# Nanobody substitutions against a Pseudomonadota response regulator

The target was a response regulator from Pseudomonadota, possibly a single domain of it.

Target sequence: MRVLLVDDDPFVRRVIAQELLSDLRIQLEGQAGTLREGRRLLMQHEFDVLMVDIRLGDGSGFELIEEAKKHRSAAE

Starting nanobody: EVQLQASGGGLVQAGGSLRLSCAASGRYFKYMDIAWFRQAPGKEREFVTAIYGLPRSTSYTDSVKGRFTISRDNAKNTVYLEMNSLKPEDTAVYYCATPKRVVLGPSISRSDYAYWGQGTQVTVSS

Backbone model:
């Protein structure tokens, strides 16, 4: 299962990433700390799961969710 | 800003019904997971039920299945908890909460609930 992780706290993000990587069924395809970088991940990677902090320093994580849904819709 | 406001508590006789409301702020309400927790005197806060935004679904703790129904109204940014066949053991302060993170896709874990409303007291008399 391919995962993208976006969380603006680098310590929390590292802990989550380590926990994800301990599961052999999970492939961490990318991680980012901002909405801008999260958008880049959507364009660069295929994924099954997007995990996003709802509050990011440069905007709302819900914006990234909305954009990800549109990309999946357009691709399918 | 995530803001939650729980309301609708009160005193009711056993076997009665009550509806709680959790009003939320923001235009992304339709994507929010919102859960109800309760805390009885001298006990730890416990999960009661949740309504999920992505994908849309619900879950219930065993002790309330068939008696409680969670729903949402996206036009009013409000989640409702319909409580029927109430028992004295349902007496508690009820809280609504939402997680720190949102997940799109198959669930691999649920985030800790980080944003909490003020509680509303439900008292069920014998």
């Amino acid at each position: 299962m391919r995962v993208l992780l976006v969380d603006d706290d680098p310590f929390v993000r590292r802990v989550i990433a380590q926990e994800l990587l301990s599961d052999l069924r999970i492939q961490l395809e990318g991680q980012a700390g901002t909405l801008r970088e999260g958008r880049r991940l959507l364009m660069q990677h295929e994924f099954d799961v997007l995990m996003v902090d709802i509050r990011l320093g440069d905007g709302s994580g819900f914006e990234l969710i909305e954009e990800a849904k549109k990309h999946r819709s357009a691709a399918e | 800003e995530v803001q939650l406001q729980a309301s609708g508590g009160g005193l009711v006789q056993a076997g009665g019904s009550l509806r709680l409301s959790c009003a939320a702020s923001g235009r992304y309400f339709k994507y929010m997971d919102i859960a109800w927790f309760r805390q009885a005197p001298g006990k730890e806060r416990e999960f009661v039920t949740a309504i999920y935004g992505l994908p849309r679904s619900t879950s219930y703790t065993d002790s309330v299945k068939g008696r409680f129904t969670i729903s949402r109204d996206n036009a009013k940014n409000t989640v409702y908890l319909e409580m029927n066949s109430l028992k004295p053991e349902d007496t508690a302060v009820y809280y609504c909460a939402t997680p720190k993170r949102v997940v799109l896709g198959p669930s691999i874990s649920r985030s800790d609930y980080a944003y909490w409303g003020q509680g509303t007291q439900v008292t069920v008399s014998s």

All structures and binding effects here were computed rather than measured, and they may be mistaken.

## CDR1 and the target helix around F62

The first candidate carried Y28→E in the binder's CDR1, where the tyrosine had rested against target F62 and E66. It was predicted to bind far worse than the starting nanobody, which remained the working design. No reliable pose emerged, but glutamate probably gave up the ring packing while bringing a negative charge near target E66.

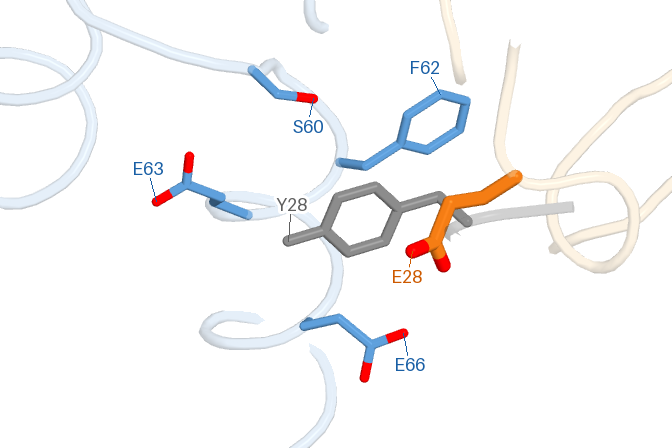
Y28→E near target F62, E63 and E66, with the old side chain in gray, the new one in orange and target residues in blue. Each close-up shows one of several predicted models, with close polar atoms joined by dashes; the discussion ignores those that don't recur across predictions.

Y28→H put a smaller ring in place of the same tyrosine, beside target F62 and E66. Predicted affinity fell, and the binder's placement was uncertain. The loss was milder than with glutamate, suggesting that histidine replaced some of the tyrosine's packing.

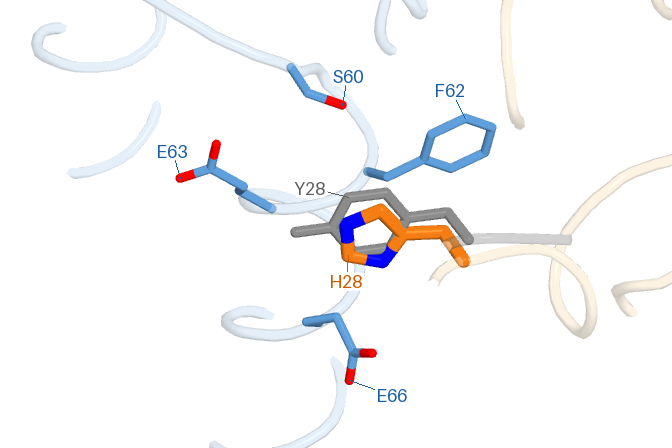
Y28→H beside target F62, E63 and E66.

## CDR3 along the target strand

L104→I altered a CDR3 residue that formed a backbone hydrogen bond with target L50 and leaned on the target helix at A68 and K69. The substitution was computed to be unfavorable. It gave no dependable pose, though isoleucine is just as hydrophobic, so its branching close to the backbone may have been a poorer fit.

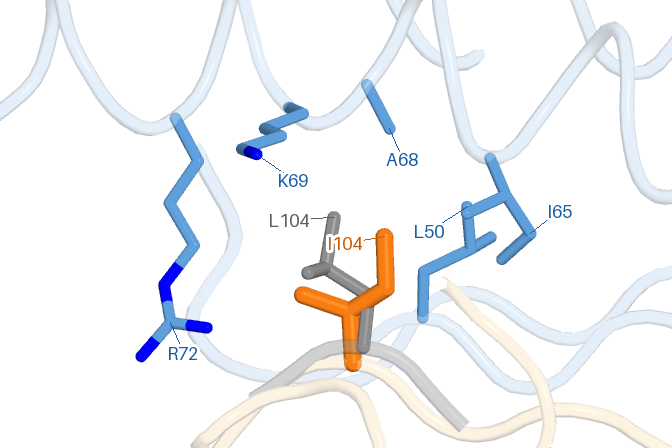
L104→I among target L50, A68, K69 and R72.

G105→K added a long, charged side chain where the binder's glycine had only grazed target D48 and R72. Predicted affinity dropped steeply, and the complex could not be modelled with confidence. The loop may have needed glycine's small size or backbone freedom.

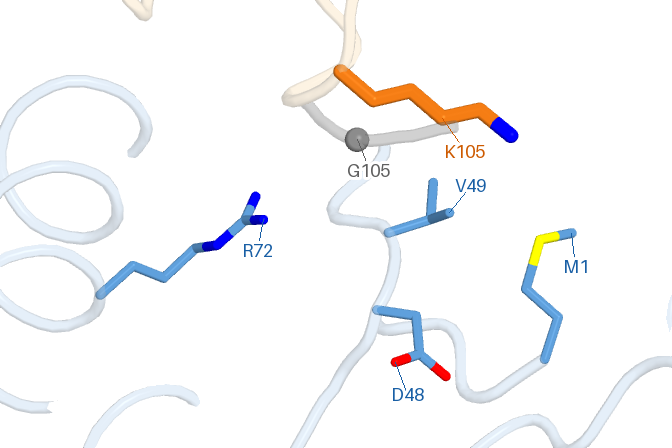
G105→K near target D48, V49 and R72.

One candidate combined K100→H, R101→W and Y115→D. Binder K100 had formed salt bridges with target D7 and D53, R101 had paired with target D7, and Y115 had lain against target I54 and R55. The set was computed to be strongly unfavorable, with no trustworthy pose. Removing two positive charges beside the aspartates was a plausible cause, but the individual effects could not be separated.

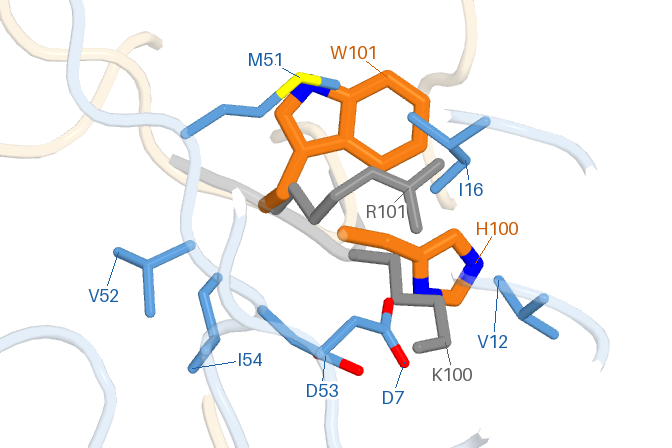
K100→H and R101→W around target D7, I16 and D53.

V103→R replaced a CDR3 valine that touched target M51. This candidate was predicted to bind better and became the working design. The arginine lay against target V49, and binder V102 gained packing with target V52. No new salt bridge appeared, so the benefit probably came from a closer fit along the strand.

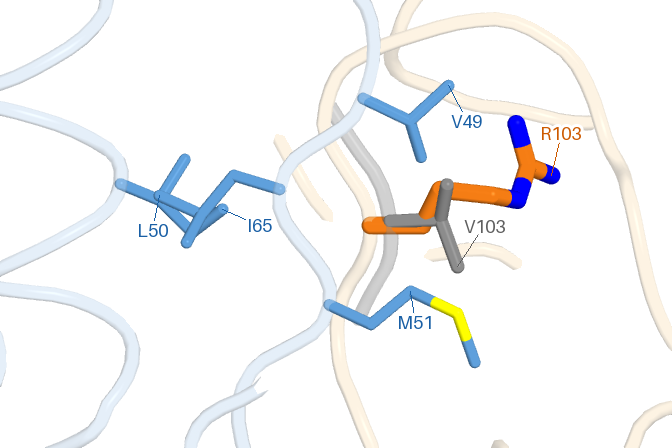
V103→R beside target V49, L50 and M51.

R110→L made a CDR3 position hydrophobic where the arginine had no stable contact with the target. Predicted affinity declined. The leucine reached target E19 and L20, but binder V102 lost target I54 and binder I108 lost target M51. The new contact may have drawn the loop away from more useful packing.

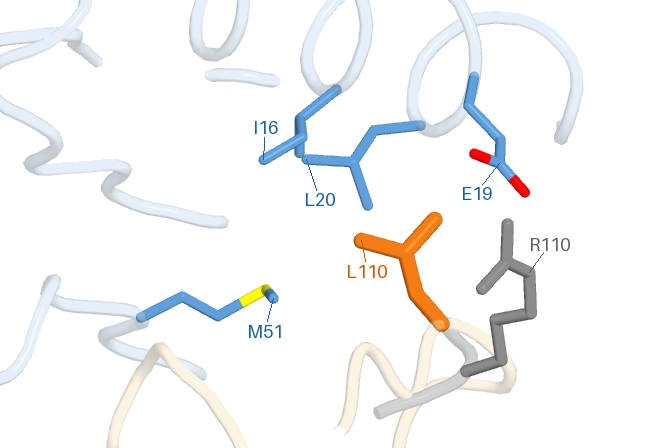
R110→L near target I16, E19 and L20.

V102→D, I108→E and S109→D brought acidic side chains into CDR3. The valine had nestled among target V52, I54, F62 and I65, the isoleucine had covered target M1, V3, L20, I26, V49 and M51, and the serine had brushed target M51. The candidate was predicted to bind much worse and had no convincing pose. Placing charges on two hydrophobic patches was the likeliest cost.

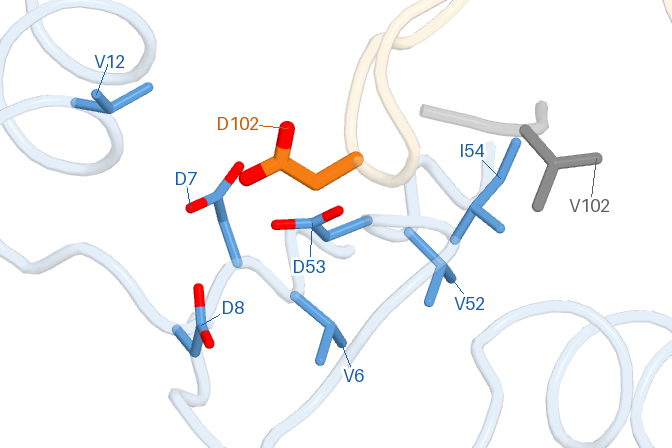
V102→D, with the variant laid onto the earlier design's pose, near target D7, V52, D53 and I54.

L54→Q in CDR2 came with L104→W and P106→I in CDR3. Binder L54 had touched target K69, L104 had met target A68, K69 and R72, and P106 had sat against target M1. Predicted affinity fell sharply. The tryptophan kept the backbone bond and reached target F47 and D48, but left A68. The isoleucine still met target M1, the glutamine only skimmed target K69, and binder R103 lost target V49. The bulky ring may have displaced the loop, although it was not tested alone.

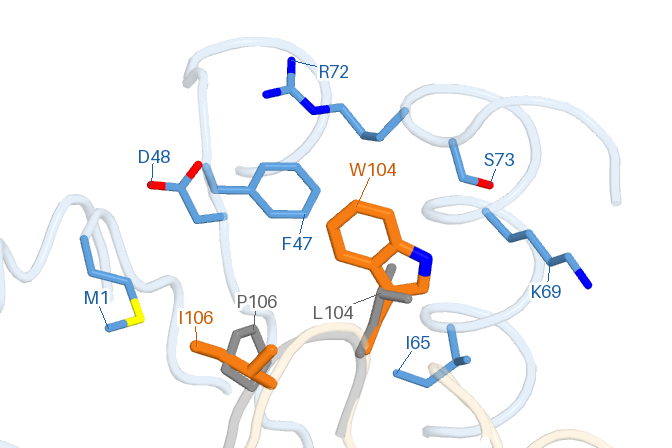
L104→W and P106→I with target M1, F47, D48, K69 and R72.

## CDR2, CDR1 and the middle of CDR3

G53→A added a methyl group at a CDR2 position that made no lasting contact with the target. It was computed to be favorable and joined R103 in the working design. The alanine made no lasting contact either, so the contacts did not explain the gain. It may have steadied the loop.

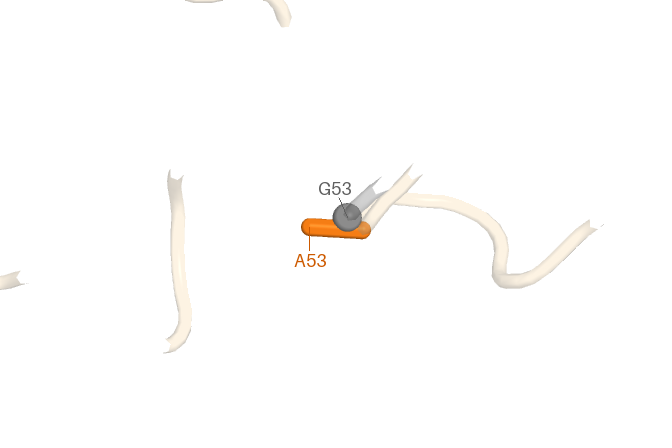
G53→A in the binder, with no target residue near enough to be drawn.

M32→F exchanged a flexible CDR1 side chain, which lay against target F62, for a rigid ring. The result was a large fall in predicted affinity. Phenylalanine still touched target F62, but binder V102 lost its packing with target V52, and binder Y115 lost target R55. Accommodating the ring seemed to disturb CDR3.

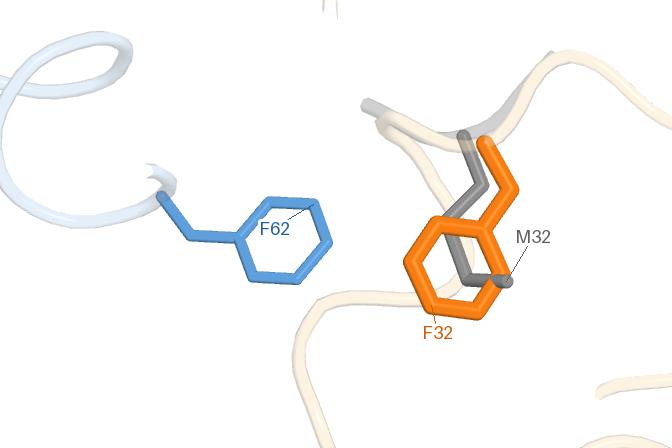
M32→F beside target F62.

R103→V restored the starting residue where the binder's arginine had been touching target V49. The reversal was computed to be strongly unfavorable, so R103 stayed. Valine returned to target M51 and binder P106 picked up target V49, while binder I108 lost target V3 and I26. This supported the idea that arginine helped seat the surrounding loop.

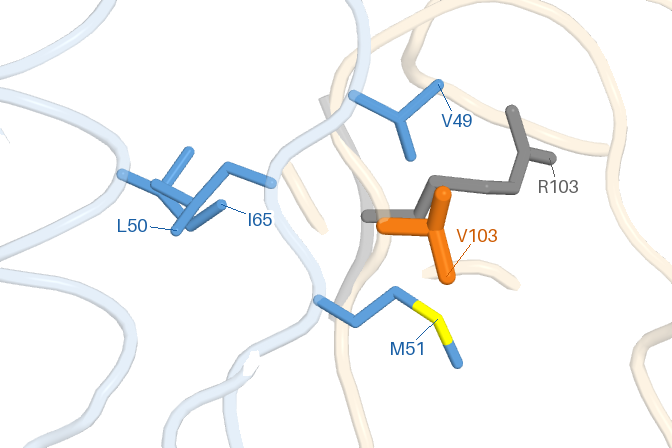
R103→V next to target V49, L50 and M51.

Y31→F, M32→G and R103→E were made together. Binder Y31 had hydrogen-bonded to target E66 and lain across F62, I65 and K69 on the same helix, while binder M32 and R103 had met target F62 and V49, respectively. This candidate was predicted to bind far worse, and its pose was unresolved. The missing hydroxyl, the lost methionine packing and the reversed charge could each have contributed.

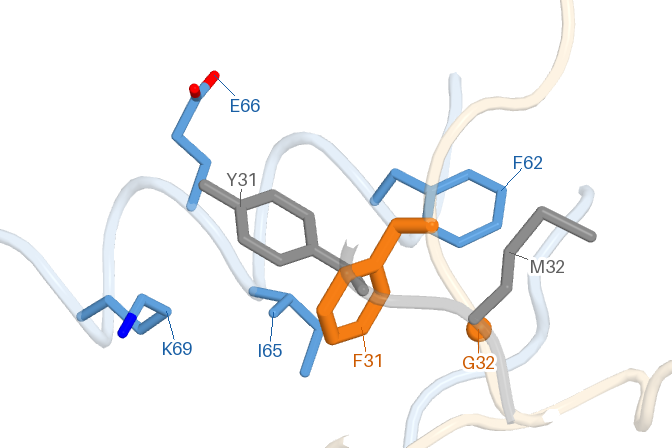
Y31→F and M32→G, with the variant laid onto the earlier design's pose, near target F62, I65, E66 and K69.

## The CDR3 backbone pairing and its side chains

V102→T, L104→K and G105→Y changed the stretch paired with the target strand. Binder V102 and L104 had made backbone hydrogen bonds to target V52 and L50 while their side chains met the helix, and G105 had lightly touched target D48 and V49. Predicted affinity fell a long way, with no reliable model of the complex. Polar groups at two hydrophobic positions, or a ring in place of glycine, probably spoiled the fit.

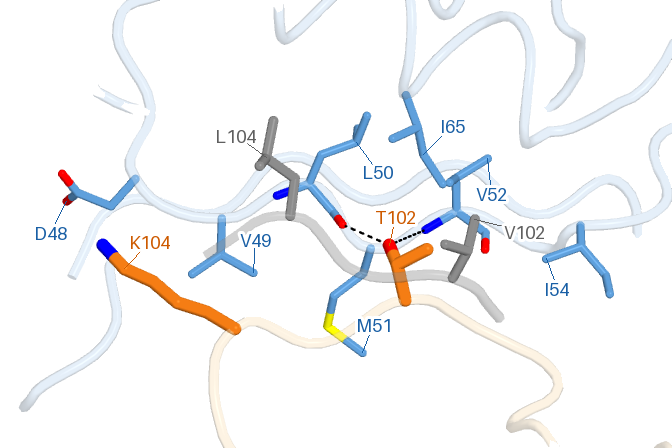
V102→T and L104→K along target L50, V52, I54 and I65.

Another candidate carried K100→V, R101→Y and L104→Q. The two basic residues had formed the salt bridges to the target's D7 and D53 patch, and the leucine had contacted target A68, K69 and R72. The combination was computed to be highly unfavorable and yielded no clear pose. It likely weakened charge pairing and hydrophobic packing at once.

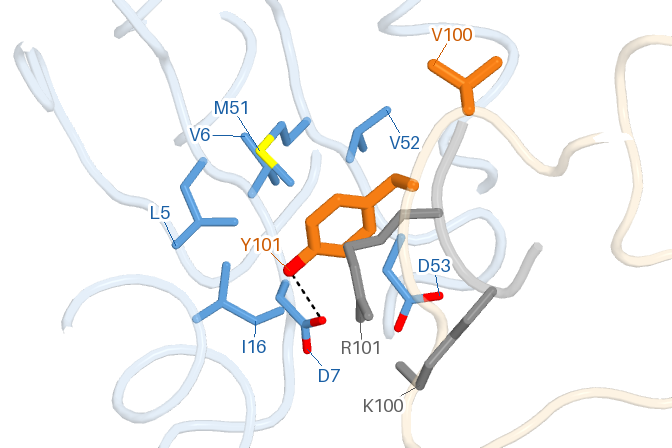
K100→V and R101→Y near target D7, I16, V52 and D53.

R27→V in CDR1 accompanied L104→F and Y115→H. The arginine had formed a salt bridge with target E66, the leucine had rested on target A68, K69 and R72, and the tyrosine had covered target I54 and R55. The candidate was predicted to bind much worse. Phenylalanine kept the leucine's contacts and added target F47, but valine held no contact, histidine scarcely reached target I54, and binder Y31 lost its hydrogen bond to target E66. Those losses may have outweighed any extra packing.

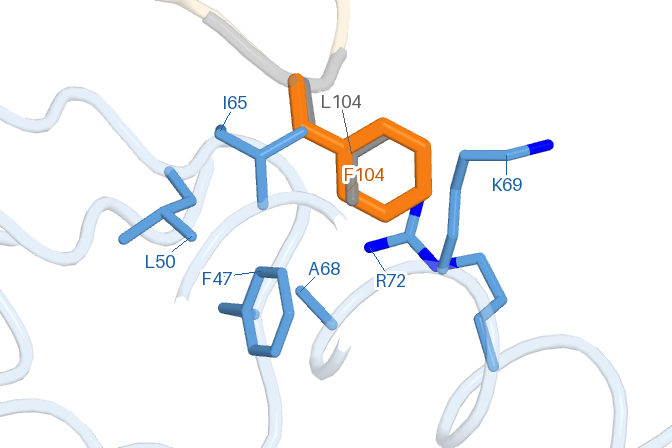
L104→F among target F47, A68, K69 and R72.

## The interface rim and the patch around target D7

S111→V changed a CDR3 serine that had no persistent contact with the target. Predicted affinity was essentially unchanged, and the substitution was not kept. Valine also stayed clear of the target, which probably explained the lack of effect.

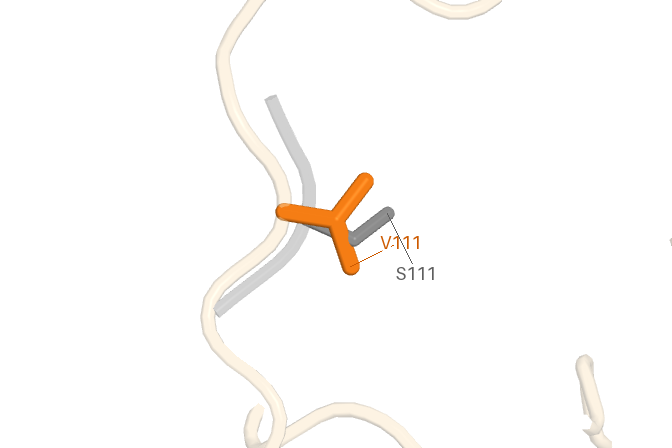
S111→V in the binder, with no target residue close enough to show.

Y28→N placed a small polar residue where the working design's tyrosine met target F62. It was computed to be very unfavorable. Asparagine still touched target F62, and binder R27 gained target I54. However, binder Y31 lost target K69, M32 lost target F62, and K100 lost its backbone bond to target I54. Taken with the glutamate and histidine results, this suggested that the large ring helped position the wider interface.

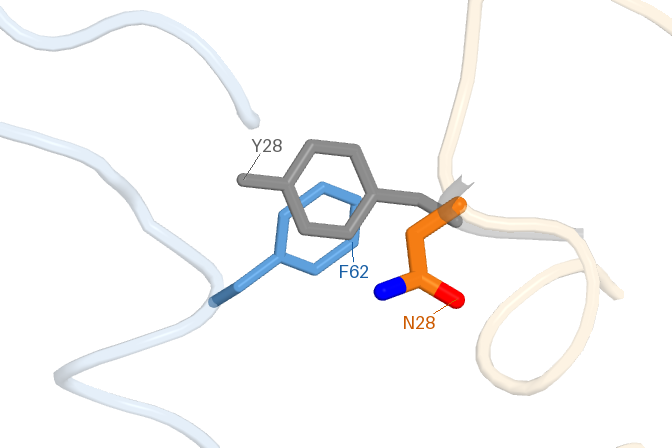
Y28→N beside target F62, with the old binder laid onto the new pose.

Y52→N in CDR2 was combined with R101→H and S107→V in CDR3. Of the old residues, only R101 had steadily engaged the target, through a salt bridge to its D7 and packing against its I16, V52 and D53. Predicted affinity rose, and all three substitutions entered the working design. Histidine kept the packing and hydrogen-bonded to target D7, so a salt bridge at this position appeared dispensable. Binder N52 and V107 made no stable contacts, but they could have acted indirectly, and no single substitution could be credited.

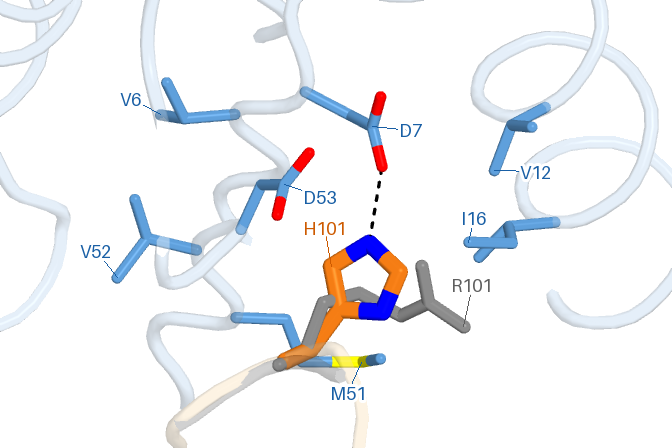
R101→H with target D7, I16, V52 and D53.

## The whole interface

The best design overall carried Y52→N, G53→A, R101→H, V103→R and S107→V. It was predicted to bind far better than the starting nanobody, and its interface was modelled with confidence.

Final nanobody: EVQLQASGGGLVQAGGSLRLSCAASGRYFKYMDIAWFRQAPGKEREFVTAINALPRSTSYTDSVKGRFTISRDNAKNTVYLEMNSLKPEDTAVYYCATPKHVRLGPVISRSDYAYWGQGTQVTVSS

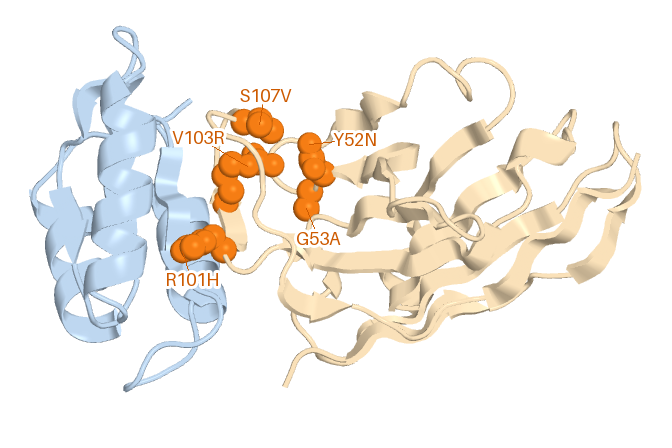
The final complex, with the target in pale blue, the binder in pale orange and the side chains that differ from the start as orange spheres.

The predictions favored a CDR3 running along the target strand, with backbone hydrogen bonds from binder positions 100, 102 and 104 to target I54, V52 and L50. At the acidic patch, they favored lysine at 100, paired with target D7 and D53, and a residue at 101 able both to pack and to bond to target D7, as histidine and arginine did. Binder V102, L104 and I108 supplied hydrophobic packing, supported by P106 and Y115, and arginine was preferred to valine at 103. Against the target's F62 helix, the preferred binder residues were tyrosines at 28 and 31 and a flexible methionine at 32. Away from the contacts, alanine was favored over glycine at binder position 53.

The predictions argued against shrinking binder Y28, or placing phenylalanine at 32, isoleucine at 104 or lysine at 105. Combinations that put polar or charged groups on the hydrophobic positions, or removed both positive charges at 100 and 101, were also computed to be unfavorable. Candidates that reached extra target surface through leucine at 110 or a ring at 104 lost established contacts and were predicted to bind worse.